Editing an antibody Fv against an actinomycete ester cyclase

The surface that this antibody fragment covered on its target, an ester cyclase from Actinomycetes, ran from helices bearing charged side chains, across a loop with neighbouring proline and aspartate residues, to strands rich in threonine. All structures and binding changes described here are computational predictions, not laboratory observations.

Target sequence: MTMDSPQKAAIAQAWARAWDDGDVDALDDLLAPGFTRRTQGSKTSLSADELKKEIRATREAFPDLVTTIDEIVLDGDRVAIFWTSTGTHQAELLGIPATRRKVVTYGSNLCTLSDGKLTDERVTWDPRHLLTALGISTVRHD

Starting binder: VH: DVQLQESGPSLVKPSQTLSLTCSVTGDSKNILGWSWIRKFPGNRLEYMGYVLKSGSADYNPSLKSRISITRDTSKNQYYLDLNSVTTEDTATYYCANLKLSYWGQGTLVTVSA VL: DIVLTQSPATLSVTPGNSVSLSCRASQSVGNFVHWYQQKSHESPRLLIKAASQLMSGIPSRFSGSGSGTDFTLSINSVETEDFGMYFCQQNEGSPYTFGGGTKLEIK

This is the structural model for those sequences.
Amino acid sequence: MTMDSPQKAAIAQAWARAWDDGDVDALDDLLAPGFTRRTQGSKTSLSADELKKEIRATREAFPDLVTTIDEIVLDGDRVAIFWTSTGTHQAELLGIPATRRKVVTYGSNLCTLSDGKLTDERVTWDPRHLLTALGISTVRHD
Amino acid sequence: DVQLQESGPSLVKPSQTLSLTCSVTGDSKNILGWSWIRKFPGNRLEYMGYVLKSGSADYNPSLKSRISITRDTSKNQYYLDLNSVTTEDTATYYCANLKLSYWGQGTLVTVSA
Amino acid sequence: DIVLTQSPATLSVTPGNSVSLSCRASQSVGNFVHWYQQKSHESPRLLIKAASQLMSGIPSRFSGSGSGTDFTLSINSVETEDFGMYFCQQNEGSPYTFGGGTKLEIK
């Protein structure tokens, strides 16, 4: 991943502190007042405080969570973040008790900047690997 | 800003239980699990197991009849008990976080009559 | 157990030259391989996580590549401070395992 601008570096730093280290208040340096996050296809959005709670819950379900930023693209006030997350399923998630299986997920976030802070974020991610690891969806080979 | 420190005996007799403590200082509220690793003479590393903040633990099968890893979150301490030791358990013992990015300094434990 | 085989066991290099260290897994481990450096009388230091992600504070002359069963740690223009032991570690399967190590030494 390239950090060829101060803005990309600031995004990557706050992201790593929050998701990888659990320091969710690092997002205060990244997120504007009134920030909203929405997963593609969902009719609900999360506030910054709700996102912090989601990060904590995700880390408890995957205590070894590692998030890699594959690329950050800046174009004017638009930011695209491409990422990979990995972790071991160690607590109840979606009603499924810990399976101890490794999970890899891929996704991207499309965000808008104002005054160097993100005002909104739309997340698109591929749930297939997670669902397969949890035993909710599998591909049979027999 | 997390520091880990192993403590316990440096000499243990065969057949006894080796008991070590990992004391964690600094801001550890975001660390969700703790590991024990040992390094034998000759530079071979062995992952011994981990305990999560929840108390759930998992152990290397080669040790599972002899090992217990536990925690006391009120003291911010994590413990290794290894029963029925032999001279082959002589090693430097490390505690680390679950991701193995923070390590203690290590403590040499010699098993000898 | 997933066996990680590191080669070579010892690698002698003149400072300034570049090297590659190999780690081969006995079965696929996805990208769940991590690289550590251990110098004499020190604790292991995590260099690279998840095959290729360089840890903060690690010099950019270090890089990692590979997936599945074959992994490589590369050091461009080795410096005198780089000499020591290098270990790969996998956490795809239980138990987690380490490779036997590669000793990087001055030629």

Numbering is sequential along each chain, rather than by an antibody scheme. Binder residues are marked VH or VL, and unmarked numbered residues belong to the target.

At the start, VH Leu32, VH Leu52 and VH Leu98 gathered around Pro63, while VH Tyr50 hydrogen-bonded to Gln90 and Arg100. VL Phe32 rested on Thr86, and VL Lys49 formed a salt bridge with Asp20. Each step edited the parent, meaning the best design so far, and was compared with it.

Step 1. With VH Asn30Phe and VH Leu52Ile applied, predicted binding was reduced. The phenylalanine kept the backbone hydrogen bond to Arg59 and spread from Gly22 onto Asp21 and Asp23, while isoleucine, like leucine, touched Pro63 and Gln90. Covering two carboxylates with a nonpolar ring may have cost more than the added contact returned. The parent was kept.

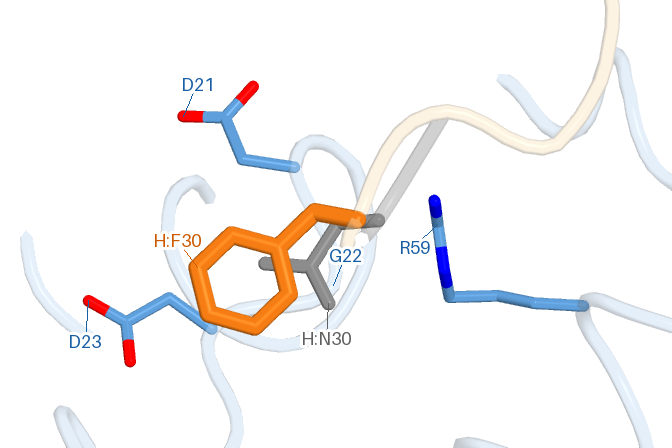
VH Asn30Phe is shown near Asp21, Gly22, Asp23 and Arg59, with the old side chain gray, the new one orange and target residues blue. In every panel, a dashed line is a polar contact in that particular model; the discussion ignores those that don't recur across predictions.

Step 2. Our model estimated that VH Leu52Trp with VL Asn31Ile greatly diminished binding. The variant could not be placed reliably, so its contacts were unknown. Tryptophan may have been too bulky for the leucine's place against Pro63 and Gln90, whereas VL Asn31 had no stable contact to lose. Both edits were dropped.

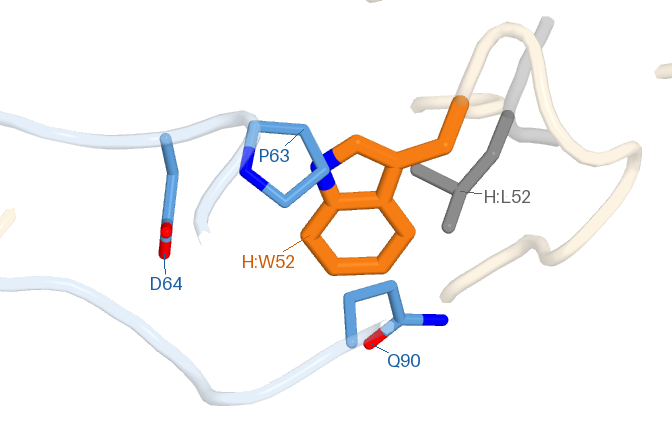
VH Leu52Trp is shown with target Pro63, Asp64 and Gln90.

Step 3. Against the target, the form with VH Leu32Thr and VH Tyr50Phe was predicted to perform about on a par with the parent. Threonine lost Glu60, stayed against Arg59 and Pro63, and hydrogen-bonded to the Pro63 backbone. Phenylalanine, lacking the hydroxyl, lost both of the tyrosine's hydrogen bonds and only grazed Gln90, but VH Asp58 gained a salt bridge with Arg100. Gains and losses may have cancelled, and the parent stayed.

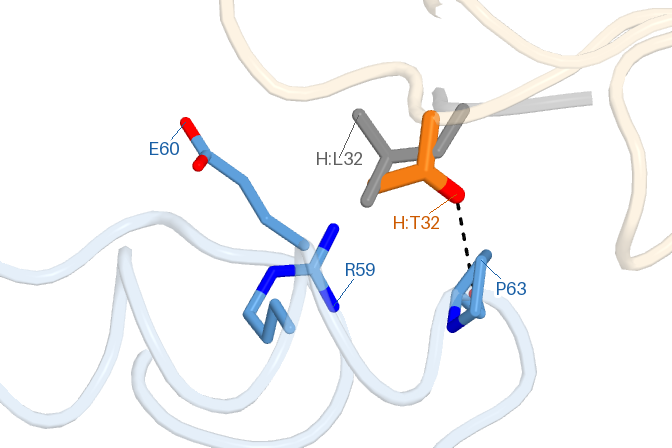
VH Leu32Thr is shown with target Arg59, Glu60 and Pro63.

Step 4. Introducing VH Leu98Thr, VL Phe32Tyr and VL Gln53Ser sharply lowered predicted affinity. No dependable complex emerged. In the parent, the leucine lay against Pro63 and Asp64, the phenylalanine covered Thr86, and the glutamine hydrogen-bonded to Thr68. Shortening two side chains and adding a hydroxyl to the ring may have disturbed several supports at once. None was retained.

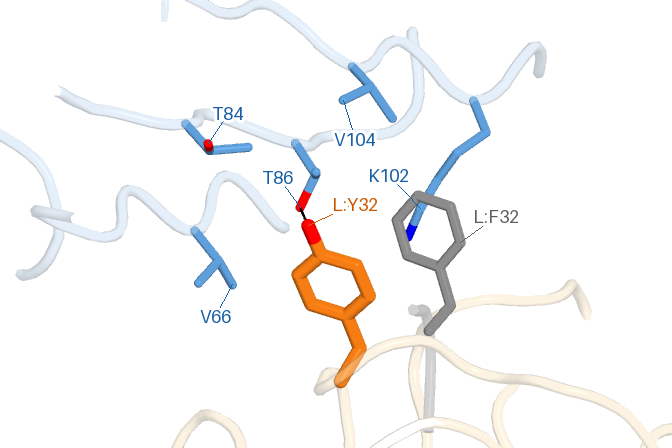
VL Phe32Tyr is shown with target Val66, Thr84, Thr86, Lys102 and Val104.

Step 5. With VH Tyr50Ala, VH Ser56Phe and VL Asn31Ser, the binder was expected to bind far less tightly. Its position on the target was uncertain. The VH edits removed the hydroxyls that had served Gln90 and Arg100, a likelier cause than changing the VL asparagine, which had no steady partner. The parent stood.

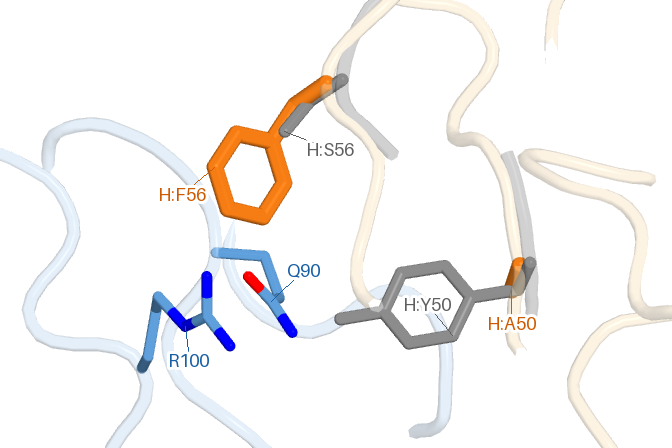
VH Ser56Phe and VH Tyr50Ala are shown with target Gln90 and Arg100.

Step 6. With VH Asn30Leu and VH Tyr50Leu applied, modelled binding was greatly reduced. Again no trustworthy pose was found. The first edit put a nonpolar group by Gly22, between two aspartates, and the second removed both the tyrosine's hydroxyl and its ring. Since phenylalanine had been tolerated there, the ring may have mattered more. Both edits were discarded.

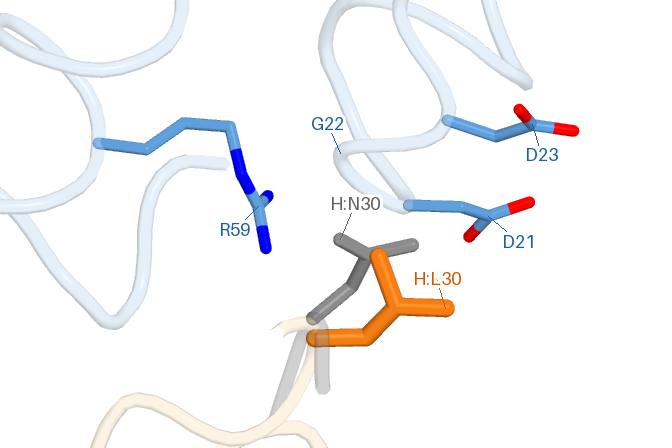
VH Asn30Leu is shown with target Asp21, Gly22, Asp23 and Arg59.

Step 7. Our model estimated that VH Asn30Gln, VH Leu52Phe and VH Asp58Arg together severely diminished binding. The new contacts could not be assigned. VH Asp58 had lain just within reach of Arg100, so reversing its charge may have caused repulsion, and larger side chains by Gly22 and Pro63 may also have fitted poorly. The parent was unchanged.

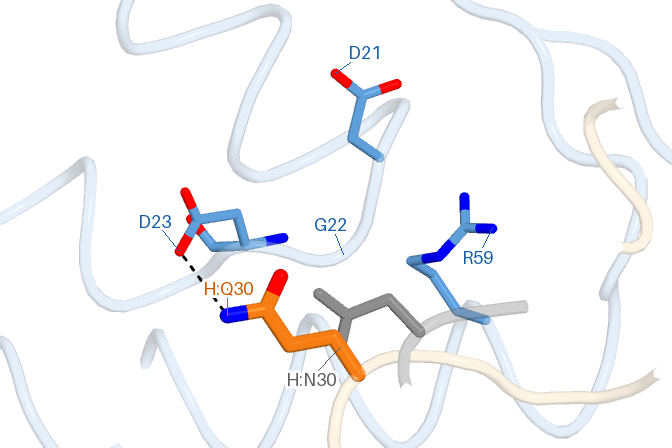
VH Asn30Gln is shown with target Asp21, Gly22, Asp23 and Arg59.

Step 8. Against the target, the form with VL Gly30Ile and VL Glu92Met was predicted to perform better than the parent. The glycine had made no lasting contact, and the glutamate had only brushed Lys102. Both replacements settled against Val104, and VL Tyr96 gained a hydrogen bond to Asp64. Shielding the valine from water with nonpolar side chains plausibly helped, though neither edit was tested alone. This design became the parent.

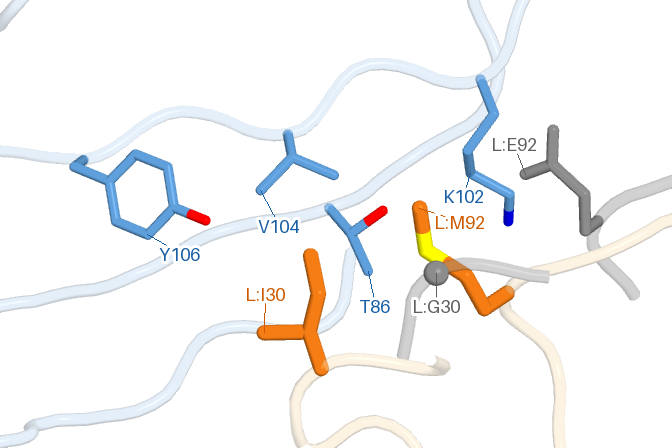
VL Glu92Met and VL Gly30Ile are shown with target Thr86, Lys102, Val104 and Tyr106.

Step 9. Introducing VH Ala57Pro, VL Ala51Thr and VL Met55Gln raised predicted affinity. None of these positions had steadily touched the target, and afterwards only the proline grazed Arg100, so direct contacts did not explain the gain. Elsewhere, VL Phe32 gained packing against Thr68 and VL Lys49 against Asp20, perhaps through small changes in loop shape. All three edits were carried forward.

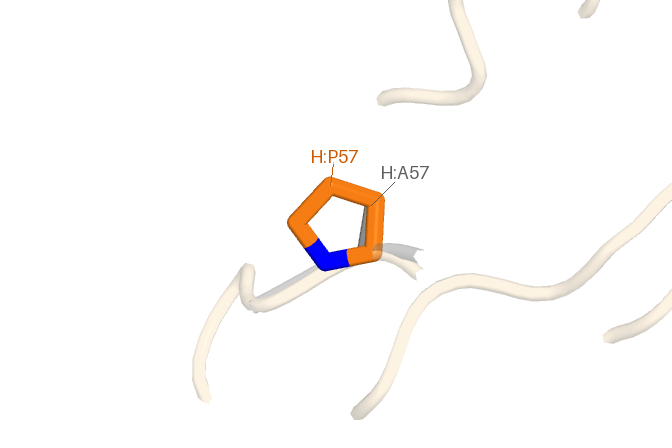
VH Ala57Pro is shown, with no target residue near enough to be drawn.

Step 10. With VH Leu52Phe, VL Phe32Tyr and VL Gln53Met, the binder was expected to bind much less tightly. The new phenylalanine added Asp64 to the leucine's contacts. Tyrosine hydrogen-bonded to the Thr84 backbone but no longer packed against Thr84 or Ser85, and methionine traded a hydrogen bond to the Thr67 backbone for contact with Ala16. VH Tyr50 also lost its bond to Gln90, and VL Ile30 left Val104. New polar links to Asp21 and Lys102 apparently could not compensate, and the edits were dropped.

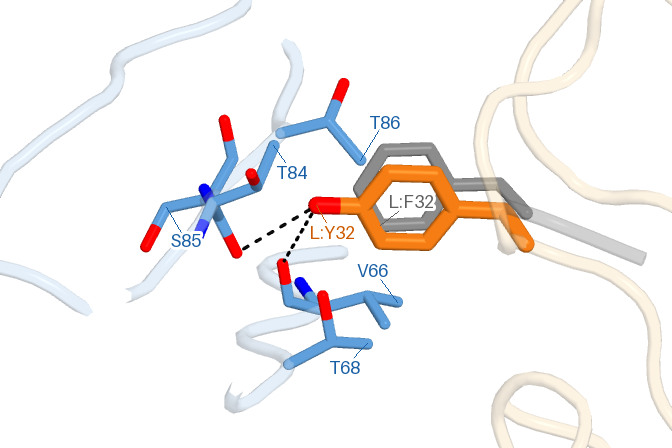
VL Phe32Tyr is shown with target Val66, Thr68, Thr84, Ser85 and Thr86.

Step 11. With VH Leu98Phe, VL Phe32Tyr and VL Ser52Trp applied, computed binding was greatly reduced. Phenylalanine kept the leucine's partners, and tryptophan covered Met1, Met3 and Ile69 where serine had scarcely reached Met1. Tyrosine bonded to the Thr86 backbone but lost Thr68, Thr84 and Ser85. Although VL Lys49 gained a salt bridge with Asp21, both Val104 contacts vanished, suggesting a poorer fit along the strands. The parent was kept.

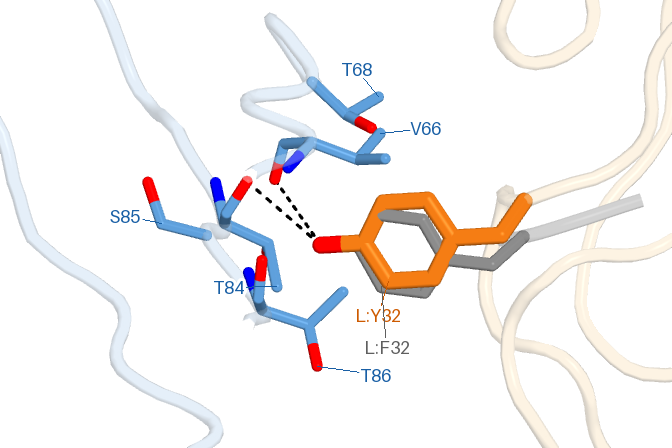
VL Phe32Tyr is shown beside target Val66, Thr68, Thr84, Ser85 and Thr86.

Step 12. Our model estimated that VH Tyr50Gly, VL Ile30Arg and VL Ser52Pro strongly diminished binding. Glycine lost the Gln90 hydrogen bond, proline lost a faint contact with Met1, and VL Phe32 slipped off Thr68. Arginine left Val104 to lie against Tyr106 and hydrogen-bond to it and Thr84. These bonds seemingly could not replace the lost ring and nonpolar packing, and nothing was retained.

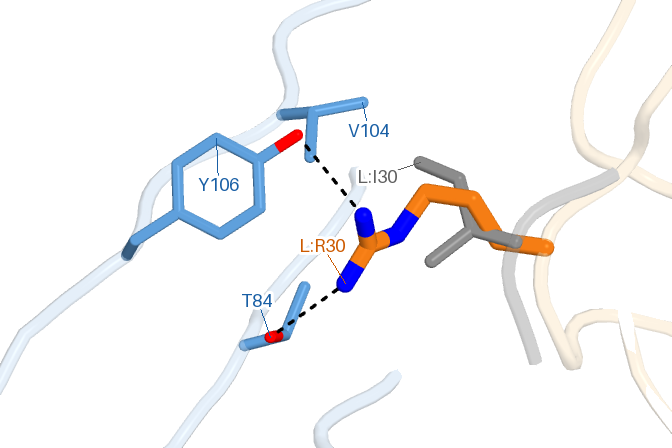
VL Ile30Arg is shown with target Thr84, Val104 and Tyr106.

Step 13. Against the target, the form with VH Tyr50Ile and VL Lys49Asn was predicted to perform far worse than the parent. It had no reliable pose. The framework lysine had touched Val66 and paired with Asp20, a salt bridge that neutral asparagine cannot make, and isoleucine offered neither a ring nor a hydrogen bond for Gln90. Either loss could have contributed, and the parent stayed.

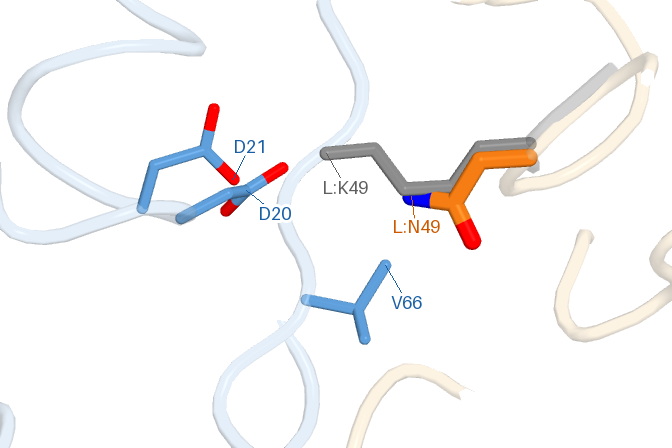
VL Lys49Asn, overlaid on the parent's pose, is shown with target Asp20, Asp21 and Val66.

Step 14. Introducing VH Leu52Asn and VL Ser52Gly lowered predicted affinity. Asparagine kept Pro63 but lost Gln90, and VH Ser56 lost its hydrogen bond to Arg100. Glycine, like serine, hardly reached Met1, so the polar replacement for leucine seemed the likelier cause. Neither edit was kept.

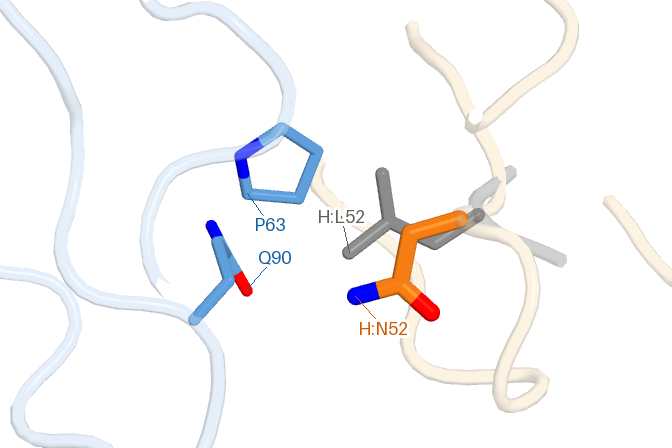
VH Leu52Asn is shown with target Pro63 and Gln90.

Step 15. With VH Leu98Ile and VL Asn31Lys, the binder was expected to bind more tightly. Isoleucine kept Asp64 but released Pro63, and lysine lay against Thr68 where asparagine had only skimmed Thr68 and Asp70. VH Asp58 gained a hydrogen bond to Gln90, VL His34 met Val66, and VL Tyr96 packed against Asp64, although VH Lys99 lost its packing on Leu65. The pair may have seated both chains more closely, and both edits were kept.

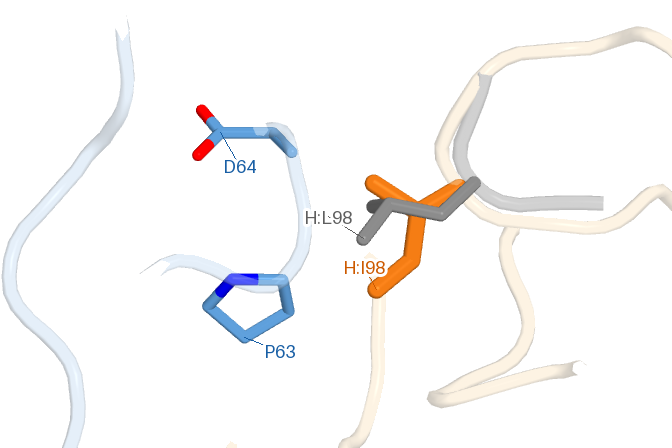
VH Leu98Ile is shown with target Pro63 and Asp64.

The design from step 15 was the best overall, with a confidently modelled interface and far better predicted binding than the start. It carried Ala57Pro and Leu98Ile in VH, and Gly30Ile, Asn31Lys, Ala51Thr, Met55Gln and Glu92Met in VL.

Final binder: VH: DVQLQESGPSLVKPSQTLSLTCSVTGDSKNILGWSWIRKFPGNRLEYMGYVLKSGSPDYNPSLKSRISITRDTSKNQYYLDLNSVTTEDTATYYCANIKLSYWGQGTLVTVSA VL: DIVLTQSPATLSVTPGNSVSLSCRASQSVIKFVHWYQQKSHESPRLLIKATSQLQSGIPSRFSGSGSGTDFTLSINSVETEDFGMYFCQQNMGSPYTFGGGTKLEIK

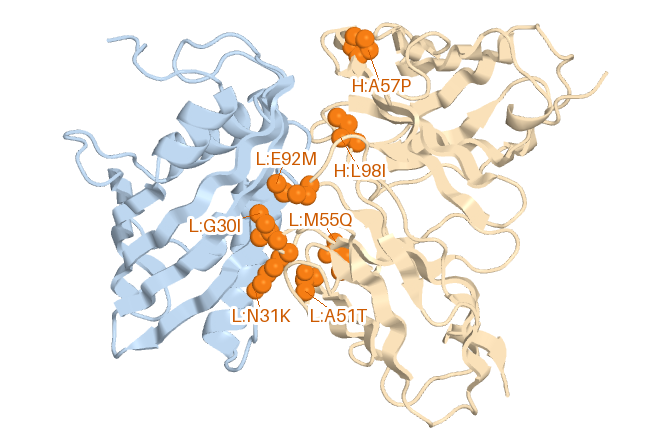
The final complex is shown with the target pale blue, the binder pale orange and side chains that differ from the start as orange spheres.

On the target's strands, the predictions favored nonpolar cover: VL Ile30 and VL Met92 on Val104, and VL Phe32 across Val66, Thr68 and Thr84 to Thr86. Around Pro63, Asp64 and Gln90, they favored medium aliphatic side chains, VH Leu52 and VH Ile98, with an aromatic ring at VH position 50. The favored design also kept polar anchors, with VL Lys49 pairing with Asp20 and Asp21, VH Lys99 bonding to the Asp20 and Leu65 backbones, and VH Ser56 bonding to Arg100. Because edits always came in groups, these preferences remain inferences. On that basis, the predictions argued against tyrosine at VL position 32, nonaromatic residues at VH position 50, replacing VH Leu52, and nonpolar side chains at VH position 30 beside the target's aspartates.